User: The target is the quinol monooxygenase YgiN from Actinomycetota: MFVLMSIHHPHPEHRAALVDSMHRYGAAILGEAGLVSIRTLADEDSDRLVGLAIFDSREDYERLAPIARAAVADDPFDEWEQVPIDGLRLTEI

The starting design is an 84-residue minibinder: GEEEFFEVLWEGDAEEVVEALEEHFEEEGLDVSEADTEYIARATLNLRKELKEEGYSEEEFADMARKAVAALVRYFIAKAEAAQ

Co-folded model of the target and the binder:
Amino acid sequence: MFVLMSIHHPHPEHRAALVDSMHRYGAAILGEAGLVSIRTLADEDSDRLVGLAIFDSREDYERLAPIARAAVADDPFDEWEQVPIDGLRLTEI
Amino acid sequence: GEEEFFEVLWEGDAEEVVEALEEHFEEEGLDVSEADTEYIARATLNLRKELKEEGYSEEEFADMARKAVAALVRYFIAKAEAAQ
Repeated sequence: MFVLMSIHHPHPEHRAALVDSMHRYGAAILGEAGLVSIRTLADEDSDRLVGLAIFDSREDYERLAPIARAAVADDPFDEWEQVPIDGLRLTEI
Repeated sequence: GEEEFFEVLWEGDAEEVVEALEEHFEEEGLDVSEADTEYIARATLNLRKELKEEGYSEEEFADMARKAVAALVRYFIAKAEAAQ
């Protein structure tokens, strides 16, 4: 199991655009073999958004991630984000 | 046909990629806006750049691009319908 987690803190005026971008990332690979689940989540206690993608393996992530990244590559995340995106690549222990 | 379409996506410039997508969507009877088509073209070009840098073949690109284009079309059509 390989998990990709991204933590975003959007400026309020850009929150909707960021959500749309996160949805496009997931939509680009939704239903592909090797993707277990992908979710766009909002923290109930802050303005943070969390992208959470679970893959069967690191190899599945490596195969699918270029497709998902391409869907959002032109989005101006540095204009949308209050701080740099905190990206975590996680393996089960 | 389809082989020629992906060849244009793999080798064409940005304008040629947009035109190829427009023709493809018209042939498939898909109602995709000009803005969304331009977005899909940029996504296609971004995928192409990454795959060429990593040494993928046109055939591997075509498989991935087919999926990415279809998924983005479904997303934009669904989003447009929800806004009505």

Where do they meet?

Reply: Binder helices 3 and 4 cover a mostly helical site, around target Asp20 to Ala28 and Pro66 to Asp75. All structures and binding changes here are computed, not measured.

User: Can the binder's Tyr75Lys variant out-bind the starting design?

Reply: No, it is predicted to fall far short. Binder Tyr75, on helix 4, hydrogen-bonds to target Asp20 and rests against His23, Arg24 and Ala27. The variant has no reliable pose, but lysine plausibly suffers from lacking a ring and bringing positive charge near target Arg24.

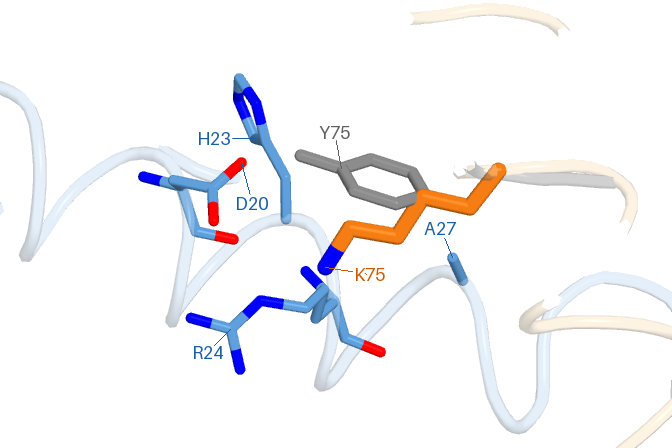
Tyr75Lys laid onto the earlier design's pose, with the old side chain gray, the new one orange, and target Asp20, His23, Arg24 and Ala27 blue. Here and below, any dashes link polar atoms that lie close in one sampled model; the text counts only contacts that most of the models share.

User: Summarise what Ala43Leu with Tyr75Trp does to binding.

Reply: Predicted binding is reduced. Binder Ala43, on helix 3, only grazes target Ala70 and Ala71. Both mutations add bulk and may crowd the interface, but the variant cannot be placed confidently, and neither can be blamed alone.

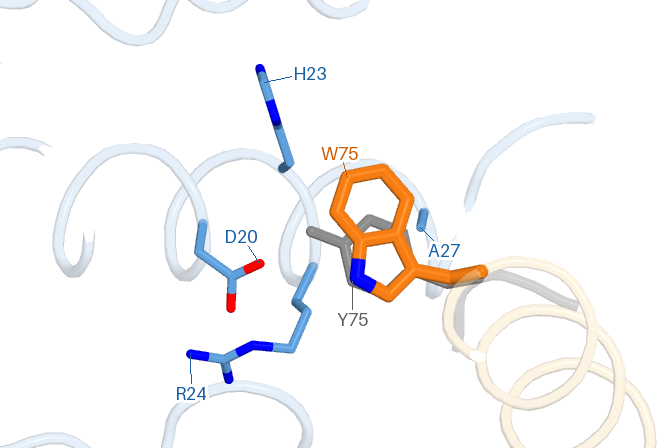
Tyr75Trp with target Asp20, His23, Arg24 and Ala27.

User: After Tyr39Trp, how well does the design bind?

Reply: About as well as before, by prediction, so tyrosine stays. On binder helix 3, Tyr39 lies against target Arg24 and hydrogen-bonds to it, to Asp75 and to the Ala71 backbone. Tryptophan loses those bonds but packs against Arg24 and Asp75, which may compensate.

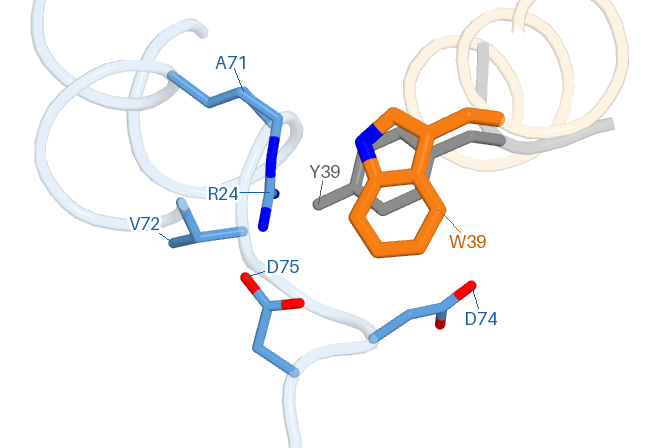
Tyr39Trp with target Arg24, Ala71, Val72, Asp74 and Asp75.

User: Describe how the Lys79Tyr variant binds compared with the starting design.

Reply: It is expected to bind more weakly. Binder Lys79, on helix 4, forms a salt bridge with target Asp20. No dependable pose emerges, but a neutral tyrosine cannot supply that charge pairing.

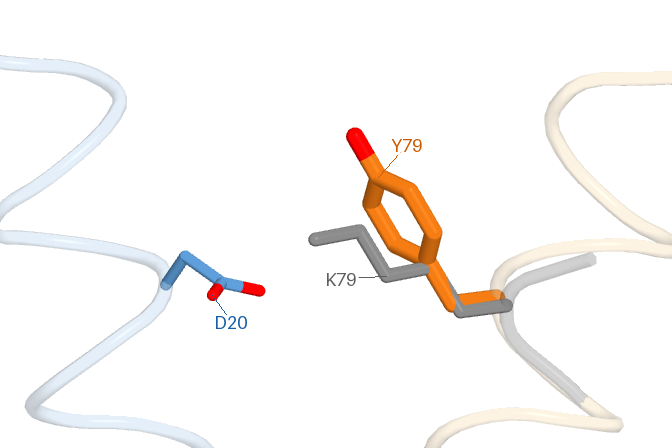
Lys79Tyr with target Asp20.

User: Can the Ala43Ile variant beat the starting design?

Reply: No, its computed binding falls short. Its placement is uncertain, though a branched side chain may not fit where the binder's alanine skims target Ala70 and Ala71. That would also fit the variant containing Ala43Leu.

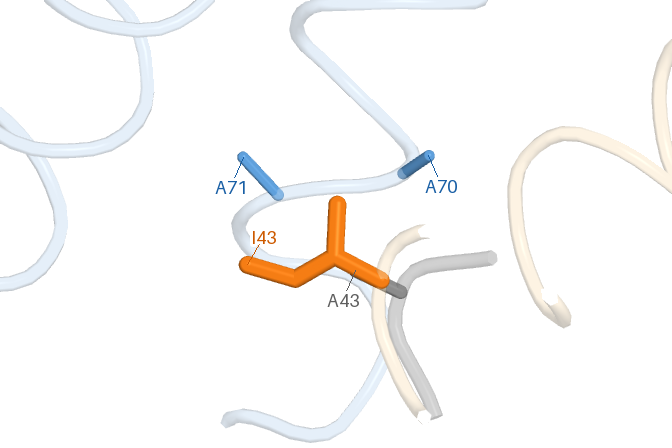
Ala43Ile with target Ala70 and Ala71.

User: Sum up the effect of Leu72Pro.

Reply: Modelled binding is reduced. Binder Leu72 sits against target Ala71, and the proline's contacts cannot be assigned with confidence. Proline lacks a backbone amide hydrogen and probably disturbs helix 4.

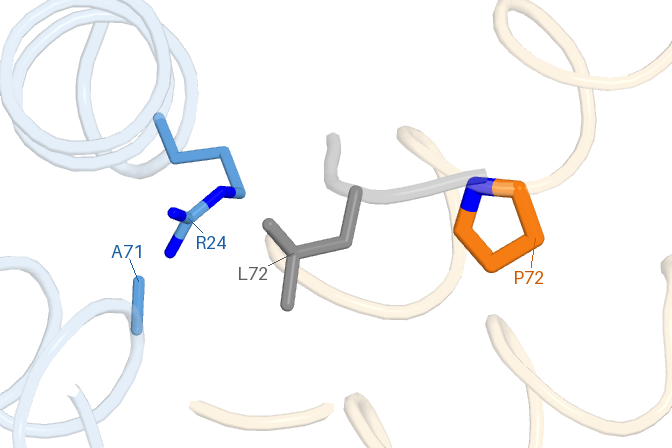
Leu72Pro laid onto the earlier design's pose, with target Arg24 and Ala71.

User: How well does the binder do after Ala71Gly?

Reply: Better than before, by prediction, making this the best design so far. Binder Ala71, on helix 4, presses on target Ala28, whereas glycine only brushes Ala27 and Ala28. Binder Tyr75 also gains packing against target Asp20, so removing the methyl group may let the helix settle.

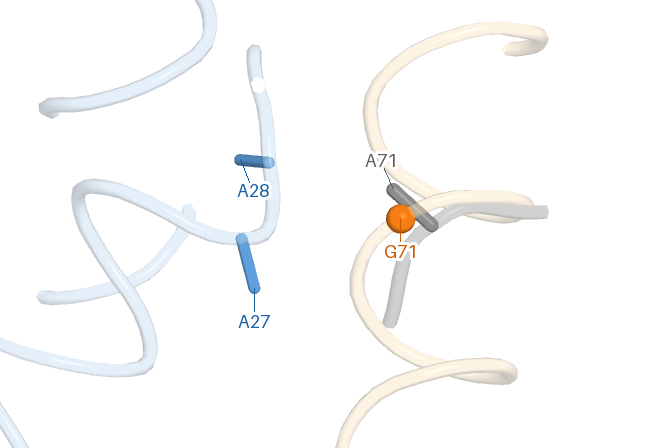
Binder Ala71Gly with target Ala27 and Ala28.

User: With Gly71 kept, describe how adding Ala14Glu and Leu51Ala changes binding.

Reply: The variant is predicted to bind more tightly, and both mutations carry forward. Neither binder position 14, on helix 2, nor 51, on helix 3, touches the target steadily before or after, and binder Met64 loses contact with target Pro66. The contacts do not explain the gain, and neither mutation can be credited alone.

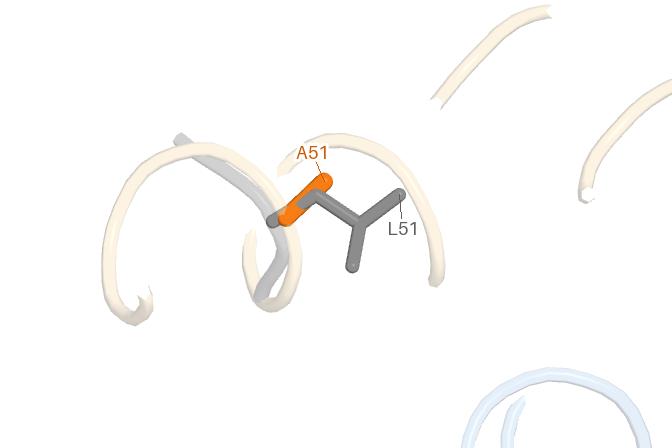
Leu51Ala, with no target residue close enough to draw.

User: Can the Leu47Met variant out-bind the best design so far?

Reply: No, it is predicted to fall short. Binder Leu47, on helix 3, covers target Pro66 and Ala70, while methionine meets Ile67 and Ala70. New contacts appear, including a salt bridge from binder Lys67 to target Glu32. However, binder Glu50 loses its bridge to target Arg69, and binder Arg42 and Lys67 lose packing. Leucine's shape may hold a more favorable arrangement.

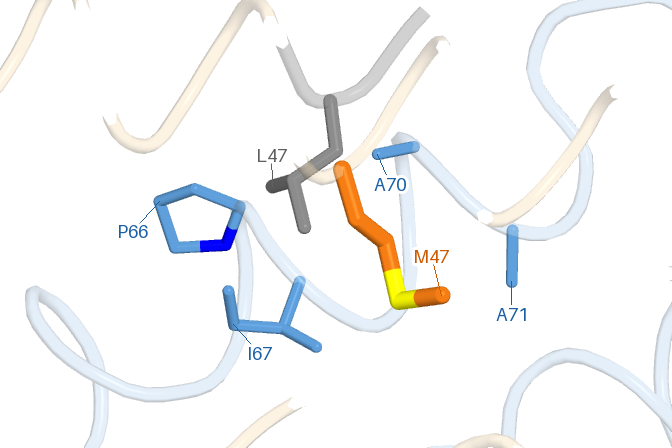
Leu47Met with target Pro66, Ile67, Ala70 and Ala71.

User: Summarise the binding consequence of Tyr75Leu.

Reply: Computed binding is greatly reduced. Leucine still reaches target His23, Arg24 and Ala27, but not Asp20. Binder Tyr39 also loses its hydrogen bond to target Asp75, and binder Arg42 and Leu47 lose packing against target Asp74 and Pro66, respectively. The ring may help seat the wider interface.

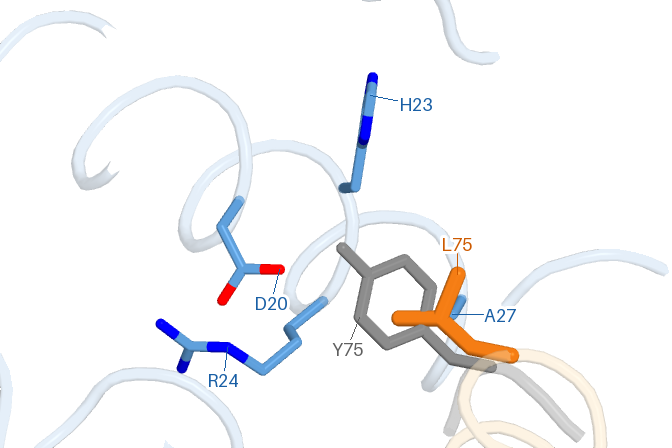
Tyr75Leu with target Asp20, His23, Arg24 and Ala27.

User: After Tyr75Phe, how well does it bind?

Reply: Predicted binding is about the same, so Tyr75 stays. Phenylalanine gives up the hydrogen bond to target Asp20 but still lies against Asp20, His23, Arg24 and Ala27. This suggests that the ring matters more than the hydroxyl.

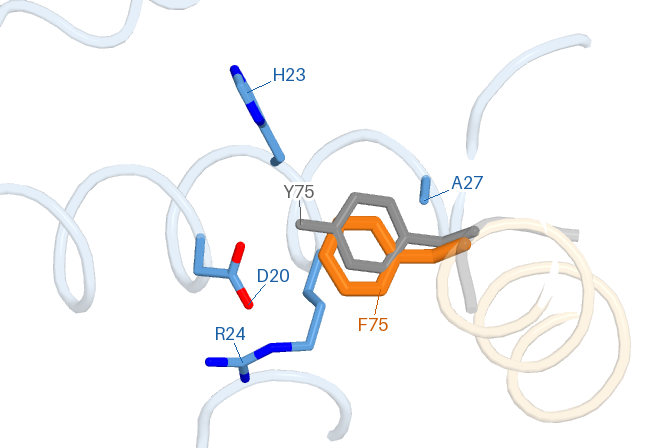
Tyr75Phe with target Asp20, His23, Arg24 and Ala27.

User: Describe how the Met64Glu variant compares with the best design so far.

Reply: It is expected to bind far more weakly. Both side chains reach target Ile67 from binder helix 4, but binder Glu50 no longer packs against target Pro66. Placing a charge against nonpolar isoleucine is probably costly, because the carboxylate must shed water.

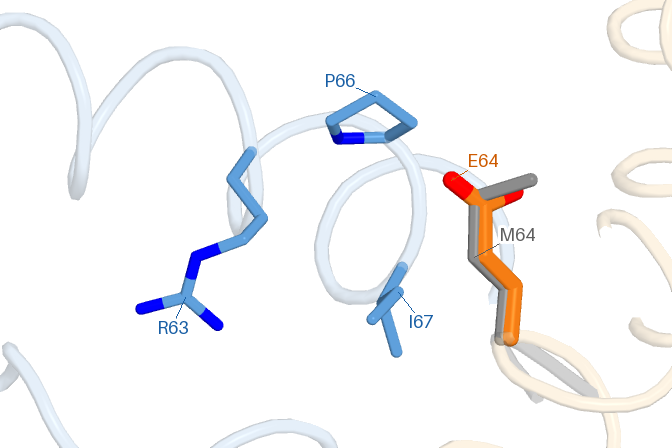
Met64Glu with target Arg63, Pro66 and Ile67.

User: Can Met64Gln with Lys67Arg out-bind the best design so far?

Reply: No, the pair falls short in the predictions. Glutamine keeps the contact with target Ile67. Arginine, also on helix 4, keeps lysine's contacts with target Glu32 and Ile67 and adds a salt bridge to Glu32. Polarity at binder position 64 may again be the cost, though the two effects are not separated.

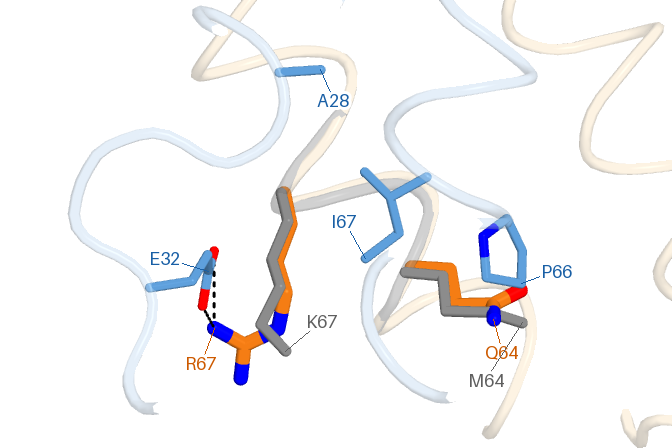
Met64Gln and Lys67Arg with target Ala28, Glu32, Pro66 and Ile67.

User: Sum up what Tyr75Ala does.

Reply: Modelled binding is reduced. Of the tyrosine's target partners, alanine keeps only Arg24. Binder Arg74 gains a hydrogen bond to the backbone of target Ala27, and binder Lys79 gains packing against target Asp20, which may explain why the loss is milder than with leucine.

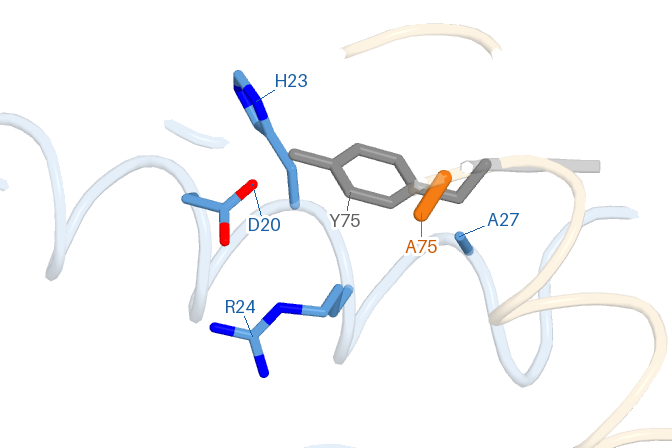
Tyr75Ala with target Asp20, His23, Arg24 and Ala27.

User: After Tyr75Asn and Lys79Tyr together, how well does it bind?

Reply: Far less well than the best design so far, by prediction. Asparagine keeps only target Ala27, binder Tyr79 has no lasting contact to replace the bridge to target Asp20, and the binder shifts position. Losing both ring and charge probably loosens this end of helix 4.

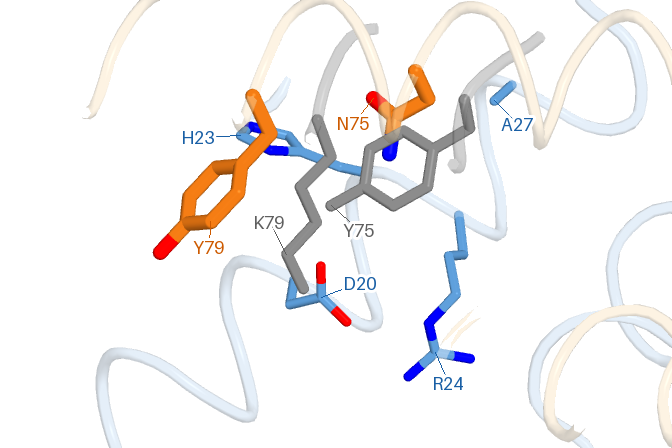
Tyr75Asn and Lys79Tyr with target Asp20, His23, Arg24 and Ala27.

User: Describe how the Ala68Leu variant compares with the best design so far.

Reply: It is predicted to bind far more tightly, and the mutation is kept. Binder Ala68, on helix 4, scarcely reaches target Ala28 and Ile67, whereas leucine nestles against target Ile67, Ala70 and Ala71. It appears to fill a nonpolar gap that alanine leaves open.

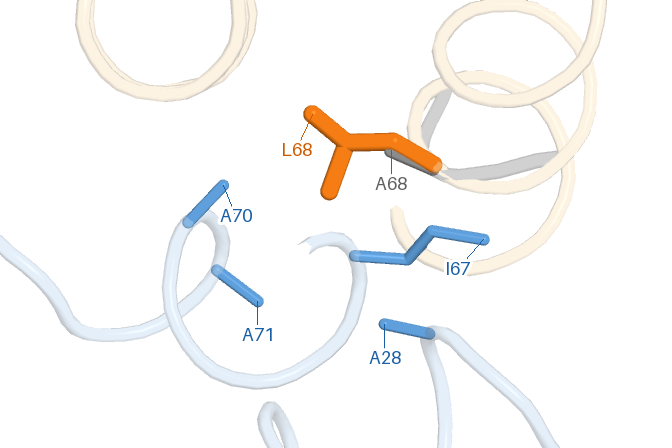
Ala68Leu with target Ala28, Ile67, Ala70 and Ala71.

User: Which design is best overall?

Reply: The one carrying Ala14Glu, Leu51Ala, Ala68Leu and Ala71Gly. Its predicted binding is far better than the starting design's, and its interface is modelled with confidence.

Its sequence is: GEEEFFEVLWEGDEEEVVEALEEHFEEEGLDVSEADTEYIARATLNLRKEAKEEGYSEEEFADMARKLVAGLVRYFIAKAEAAQ

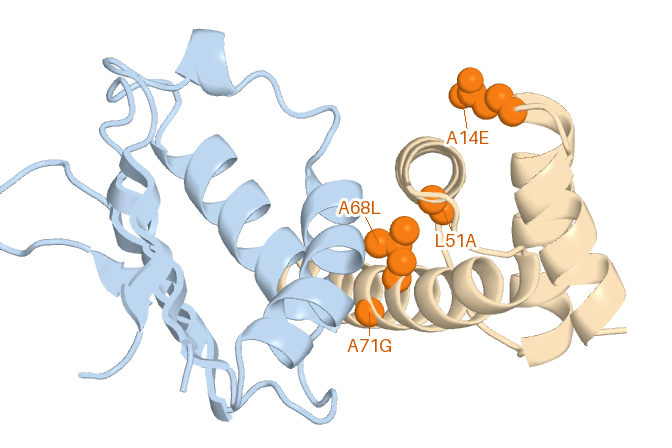
The final complex, with the target pale blue, the binder pale orange, and side chains that differ from the start as orange spheres.

User: What does this target want from a binder?

Reply: The predictions favor nonpolar side chains over target Pro66, Ile67, Ala70 and Ala71, supplied by binder Leu47, Met64 and Leu68. They also favor tyrosine or phenylalanine at binder position 75, against target Asp20, His23, Arg24 and Ala27. Binder Tyr39, Leu72 and Phe76 flank target Arg24, with tryptophan tolerated at 39. Around these, binder Arg42, Glu50 and Lys79 pair with the opposite charges of target Asp74, Arg69 and Asp20.

Small residues suit two binder positions: alanine at 43 and glycine at 71. The predictions argue against bulk at 43, methionine at 47, a charged or possibly any polar residue at 64, proline at 72, and giving up the ring at 75 or the positive charge at 79.